# Editing a minibinder against a bacterial Dps protein

The binder covers a mostly helical surface of a bacterial Dps family DNA-binding stress response protein, where greasy and aromatic side chains lie among lysines and beside a short polar loop.

Target sequence: MSATTTLKEQVLTTLKREQANAVVMYLNYKKYHWLTYGPLFRDLHLLFEEQGSEVFAMIDELAERSLMLDGQPVADPADYLKVATVTPSSGQLTVKQMIEEAIANHELIITEMHQDAEIATEAGDIGTADLYTRLVQTHQKHRWFLKEFLAKGDGLVS

Starting binder, a 64-residue design with two helices: SNSSSANPNAIPESLIDYVENMLAEVEQHIEELEASGDYSEEYIQELYEGREELKQMLRVLRAQ

All structures and outcomes here are computed, and no experiment supports them. Each step edits the parent, the best design so far. Edited residues belong to the binder, and the partners they touch belong to the target.

## Step 1: asparagine 9 to tyrosine, proline 12 to isoleucine, glutamate 46 to glycine

Asn9's backbone hydrogen-bonds to Ser90, loop residue Pro12 rests on Leu81 and Pro88, and Glu46 hydrogen-bonds to His45. What happens when all three change?

Prediction: The variant comes out far behind, with no reliable placement. Losing proline's rigidity and putting glycine in a helix may both loosen the binder.

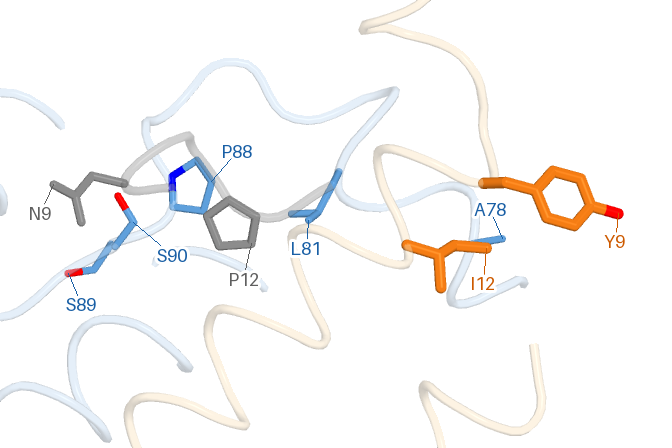
Proline 12 to isoleucine and asparagine 9 to tyrosine, overlaid on the parent's pose near Leu81, Pro88 and Ser90 (old side chains gray, new orange, target blue). The close-ups each come from a single predicted structure, whose polar contacts are dashed; the discussion ignores those that don't recur across predictions.

## Step 2: methionine 22 to phenylalanine, leucine 47 to glutamate, glutamate 53 to glutamine

Met22, in the first helix, lies against Lys30 and Lys31. In the second, Leu47 meets Trp34 and Glu53 forms a salt bridge with Lys30. How do these replacements fare?

Prediction: The design is predicted to bind far worse, and its position is uncertain. A charge beside Trp34's ring is one plausible cause.

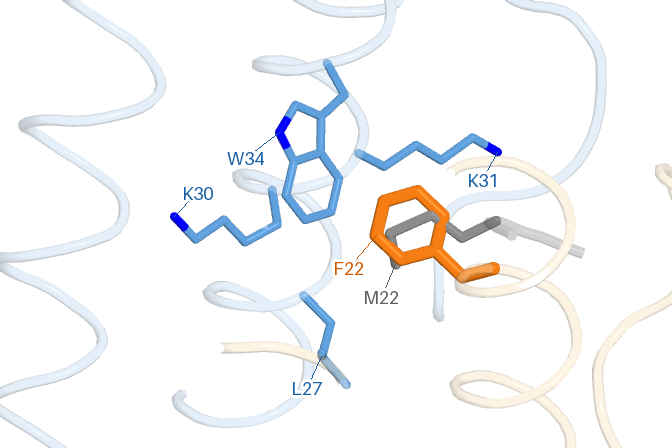
Methionine 22 to phenylalanine, near target Lys30, Lys31 and Trp34.

## Step 3: proline 12 to phenylalanine, tyrosine 18 to phenylalanine, methionine 22 to tryptophan

Pro12 and Met22 make the contacts above, while Tyr18 touches Leu27 and Pro88 and hydrogen-bonds at Leu27 and Asn28. What do these rings bring?

Prediction: A far poorer predicted binder, without a dependable pose. The added bulk may not fit.

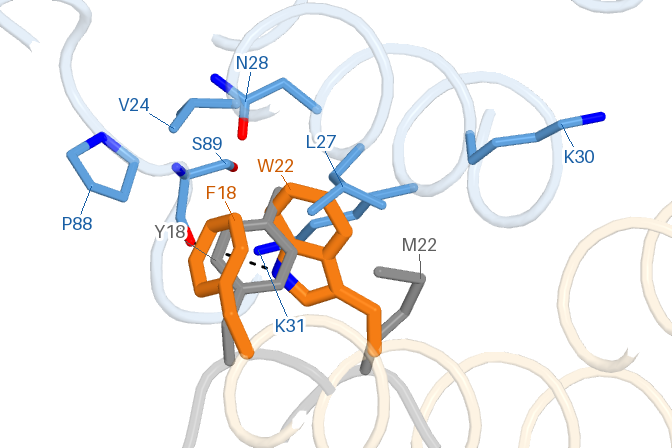
Tyrosine 18 to phenylalanine and methionine 22 to tryptophan, near target Leu27, Asn28 and Lys31.

## Step 4: tyrosine 18 to leucine, glutamine 28 to arginine, tyrosine 43 to lysine

Tyr18 bonds at Leu27 and Asn28, and Gln28 grazes Gln92. Tyr43 meets Phe41 and His45 and hydrogen-bonds to Trp34's backbone. How much do the tyrosines matter?

Prediction: The variant comes out level, so the parent stays. The hydrogen bonds vanish, but Leu18 still covers Leu27 and Pro88, Lys43 meets Phe41, and binder Val19 reaches Leu27. Nonpolar contact may suffice here.

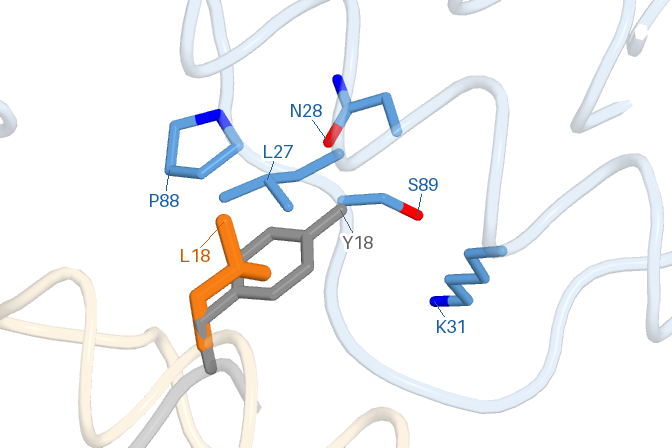
Tyrosine 18 to leucine, near target Leu27, Asn28 and Pro88.

## Step 5: isoleucine 11 to arginine, glutamate 25 to tryptophan, glutamate 53 to aspartate

Ile11 touches Pro88, Glu25 pairs with Lys31 and touches Leu35, and Glu53 pairs with Lys30. Where do these edits lead?

Prediction: The design is predicted to bind worse. Arg11 keeps Pro88 and Trp25 lies against Trp34 and Leu35, but the shorter Asp53 has no lasting partner. The new packing may not repay the lost salt bridges.

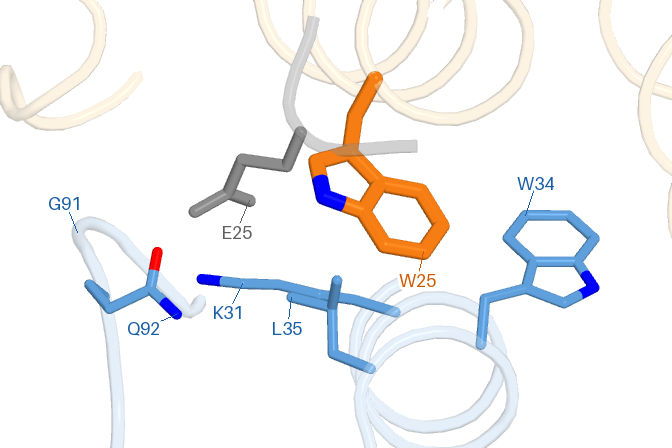
Glutamate 25 to tryptophan, near target Lys31, Trp34 and Leu35.

## Step 6: serine 14 to phenylalanine, leucine 61 to methionine

Ser14, just before the first helix, brushes Leu81, and Leu61 leans on Pro77. What is the effect?

Prediction: The variant falls far behind, with no trustworthy pose. Crowding at position 14 is possible, though either edit could be responsible.

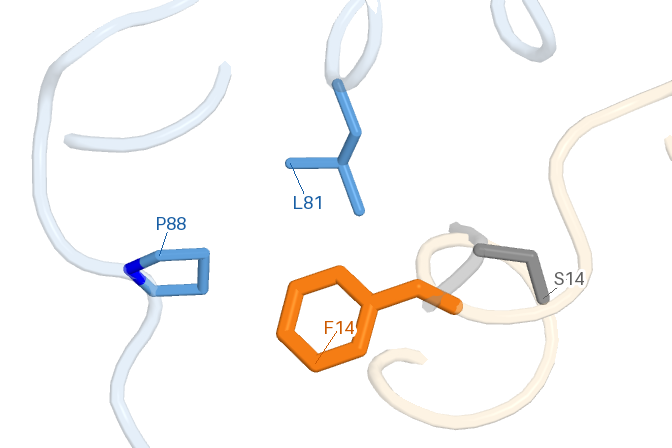
Serine 14 to phenylalanine, near target Leu81 and Pro88.

## Step 7: proline 12 to leucine, glutamate 13 to glutamine, glutamate 25 to aspartate

Pro12 rests on Leu81 and Pro88, Glu13 skims Leu81, and Glu25 pairs with Lys31. How does this combination do?

Prediction: It is a far poorer predicted binder and finds no convincing placement. Every variant lacking Pro12 has fared this way, hinting that proline shapes the loop, though other edits always accompany its loss.

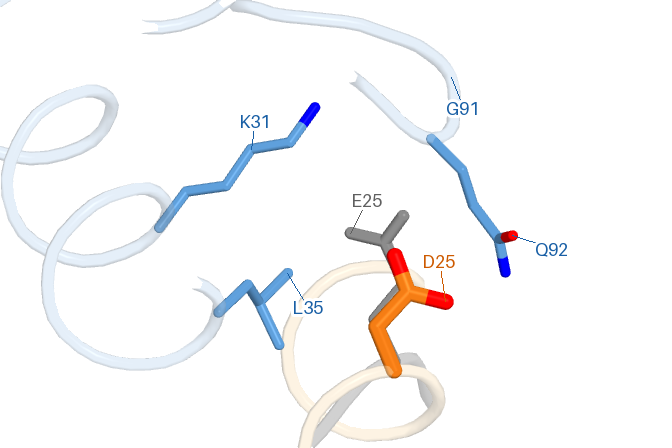
Glutamate 25 to aspartate, near target Lys31 and Leu35.

## Step 8: serine 14 to threonine

Ser14 only brushes Leu81. What does an extra methyl group do?

Prediction: The design comes out ahead and becomes the parent. Thr14 touches Leu81 just as lightly, so contacts don't explain the gain.

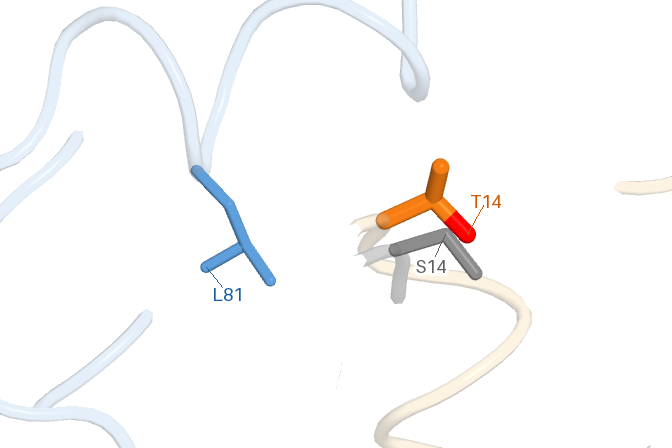
Serine 14 to threonine, beside target Leu81.

## Step 9: isoleucine 11 to valine, glutamate 13 to lysine, methionine 22 to lysine

Ile11 now grazes Ser90, Glu13 skims Leu81, and Met22 sits against Leu27, Lys31 and Trp34. How are these edits received?

Prediction: The variant is predicted to bind far worse, its pose unresolved. The target's lysines may repel Lys22.

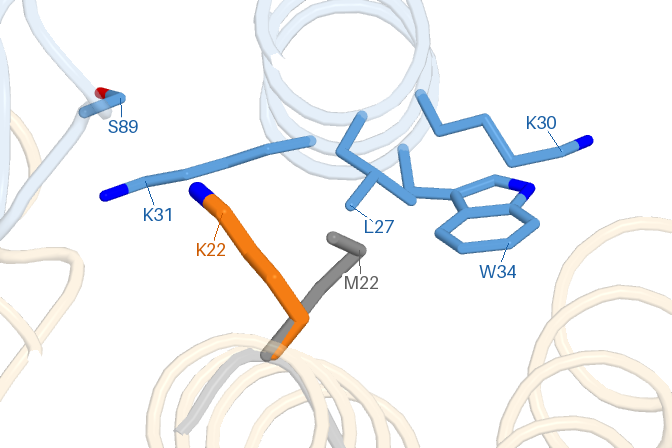
Methionine 22 to lysine, overlaid on the parent's pose near target Leu27, Lys30 and Lys31.

## Step 10: threonine 14 to serine, methionine 22 to histidine, alanine 24 to serine

Thr14 brushes Leu81, Met22 meets Leu27, Lys31 and Trp34, and Ala24 has no regular partner. What follows?

Prediction: This design lands far behind. His22 touches only Lys30 and Lys31, and binder Val26 leaves Trp34. Poorer nonpolar cover probably adds to the cost of undoing step 8.

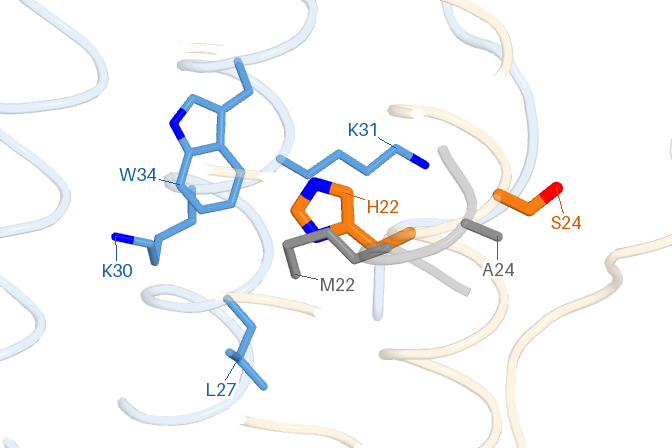
Methionine 22 to histidine and alanine 24 to serine, near target Leu27, Lys31 and Trp34.

## Step 11: leucine 47 to isoleucine, glutamate 53 to leucine

Leu47 touches Trp34, and Glu53 pairs with Lys30. What does trading charge for grease do?

Prediction: Predicted binding is about unchanged, and the parent stays. Both new residues touch Trp34, and binder His29 hydrogen-bonds to its backbone, perhaps offsetting the lost bridge.

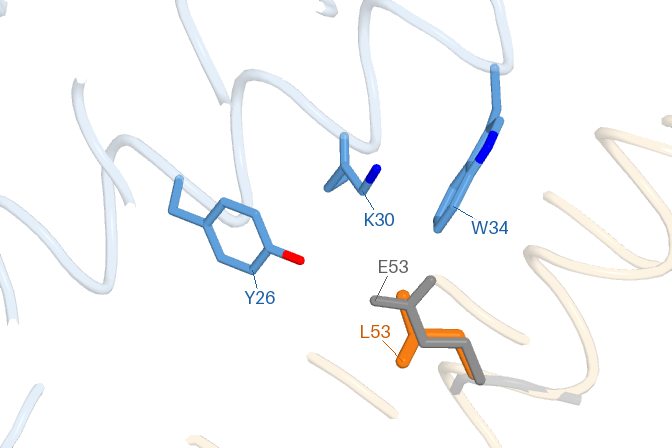
Glutamate 53 to leucine, near target Lys30 and Trp34.

## Step 12: threonine 14 to leucine, histidine 29 to methionine, glutamine 64 to histidine

Thr14 brushes Leu81, His29 covers Leu35, and the terminal Gln64 meets Pro77. How does the variant compare?

Prediction: It is a far poorer predicted binder. Leu14 only skims Ala78 and Leu81, Met29 and His64 lose their partners, and binder Glu25 parts from Lys31. These scattered losses suggest a shifted fit.

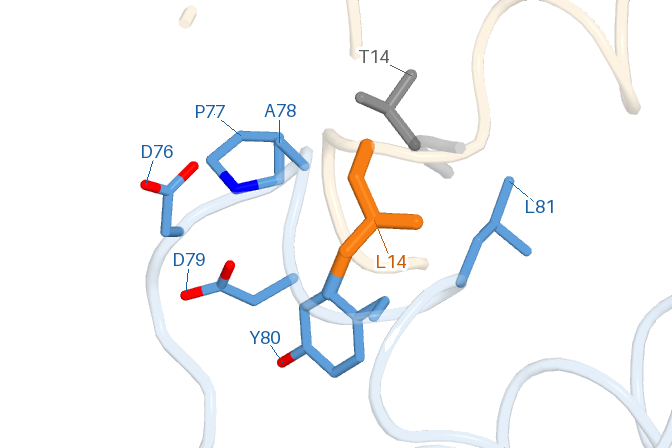
Threonine 14 to leucine, with the parent overlaid on the new pose near target Ala78 and Leu81.

## Step 13: isoleucine 16 to threonine, asparagine 21 to glutamine, tyrosine 43 to histidine

Ile16 and Asn21 have no lasting partners, while Tyr43 meets Phe41, His45 and Trp34's backbone. What comes of changing them?

Prediction: The design is predicted to bind better and becomes the parent. His43 keeps only Phe41, Gln21 grazes Ser89 and Ser90, and Thr16 stays free. Binder Tyr18 trades a backbone partner, Asn28, for Ser89. Closer engagement of that loop may help, but no edit can be singled out.

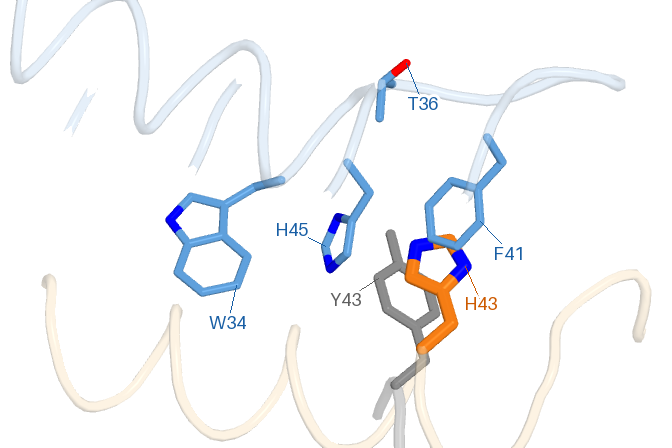
Tyrosine 43 to histidine, near target Trp34, Phe41 and His45.

## Step 14: proline 8 to phenylalanine, leucine 15 to phenylalanine, glutamate 46 to alanine

Pro8's backbone bonds to Ser90 and Gly91, Leu15 nestles among Val23, Tyr80 and Leu81, and Glu46 bonds to His45. What is the result?

Prediction: The variant comes out behind. Phe8 gains Gln92 but loses Ser90, Phe15 swaps Leu81 for Leu27, and Ala46 cannot bond to His45. Binder Leu47 and Gln64 also lose contact, suggesting that the second helix moves.

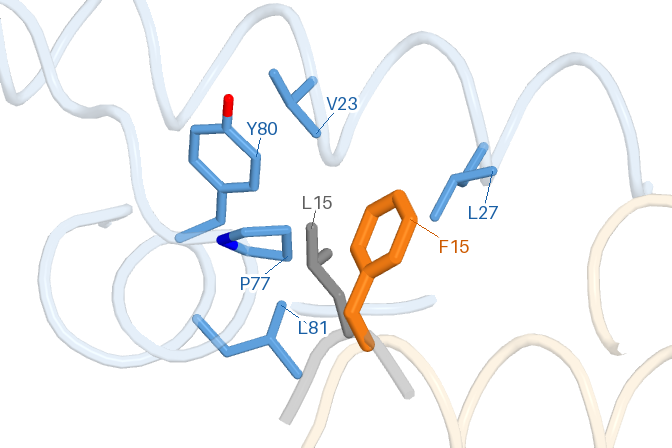
Leucine 15 to phenylalanine, near target Val23, Leu27, Tyr80 and Leu81.

## Step 15: glutamate 25 to aspartate, glutamate 53 to tryptophan

Glu25 pairs with Lys31, and Glu53 with Lys30. What happens when both change?

Prediction: The design draws level, leaving the parent in place. Asp25 hydrogen-bonds to Gln92, and Trp53 spreads over Tyr26, Lys30 and Trp34. These contacts apparently compensate for the salt bridges.

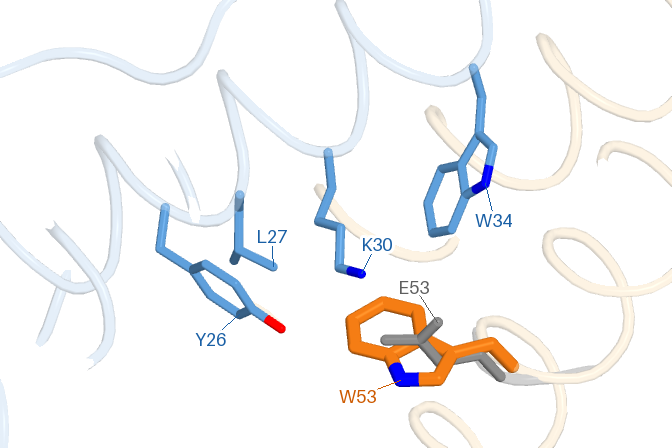
Glutamate 53 to tryptophan, near target Tyr26, Lys30 and Trp34.

## Step 16: isoleucine 11 to glutamate, methionine 22 to isoleucine

Ile11 grazes Ser90, and Met22 lies against Leu27, Lys30 and Lys31. How does this pair fare?

Prediction: The variant is a better predicted binder and is kept. Glu11 has no steady partner, Ile22 retains Leu27 and Lys31, and binder Leu15 gains a backbone hydrogen bond with Pro77. Compact isoleucine may seat the helix better, though glutamate could also contribute.

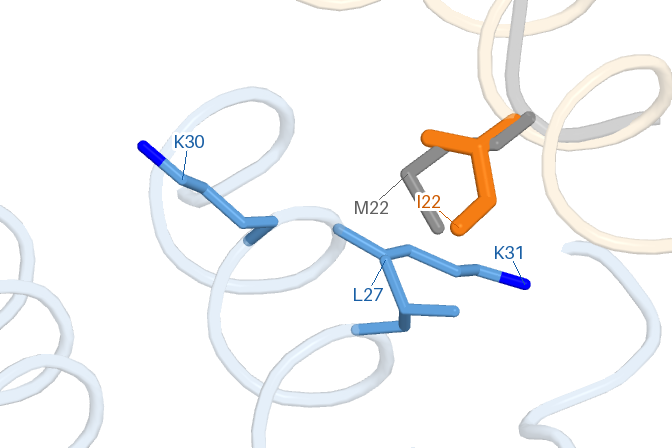
Methionine 22 to isoleucine, near target Leu27, Lys30 and Lys31.

## What the target wants

The best design carries the edits from steps 8, 13 and 16. It has a confidently modelled interface and is predicted to bind far better than the start.

Final binder: SNSSSANPNAEPETLTDYVEQILAEVEQHIEELEASGDYSEEHIQELYEGREELKQMLRVLRAQ

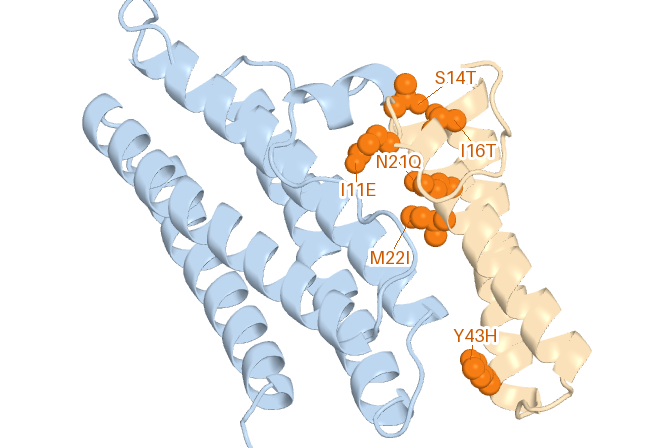
The final complex, with the target pale blue, the binder pale orange and side chains that differ from the start as orange spheres.

The predictions favor a nonpolar core: binder Leu15, Tyr18, Val19, Ile22 and Met57 around target Leu27, and binder Val26 and Leu47 on target Trp34. They also favor the binder's Pro12 against Leu81 and Pro88, a small threonine at 14, and histidines at 29 and 43 against Leu35 and Phe41.

Binder glutamates 25, 46 and 53 suit target Lys31, His45 and Lys30, although 25 and 53 appear replaceable when new contacts compensate. Judging from combined edits, the predictions argue against removing binder Pro12, placing bulk at 14, putting a ring or positive charge at 22, or adding charge at 47.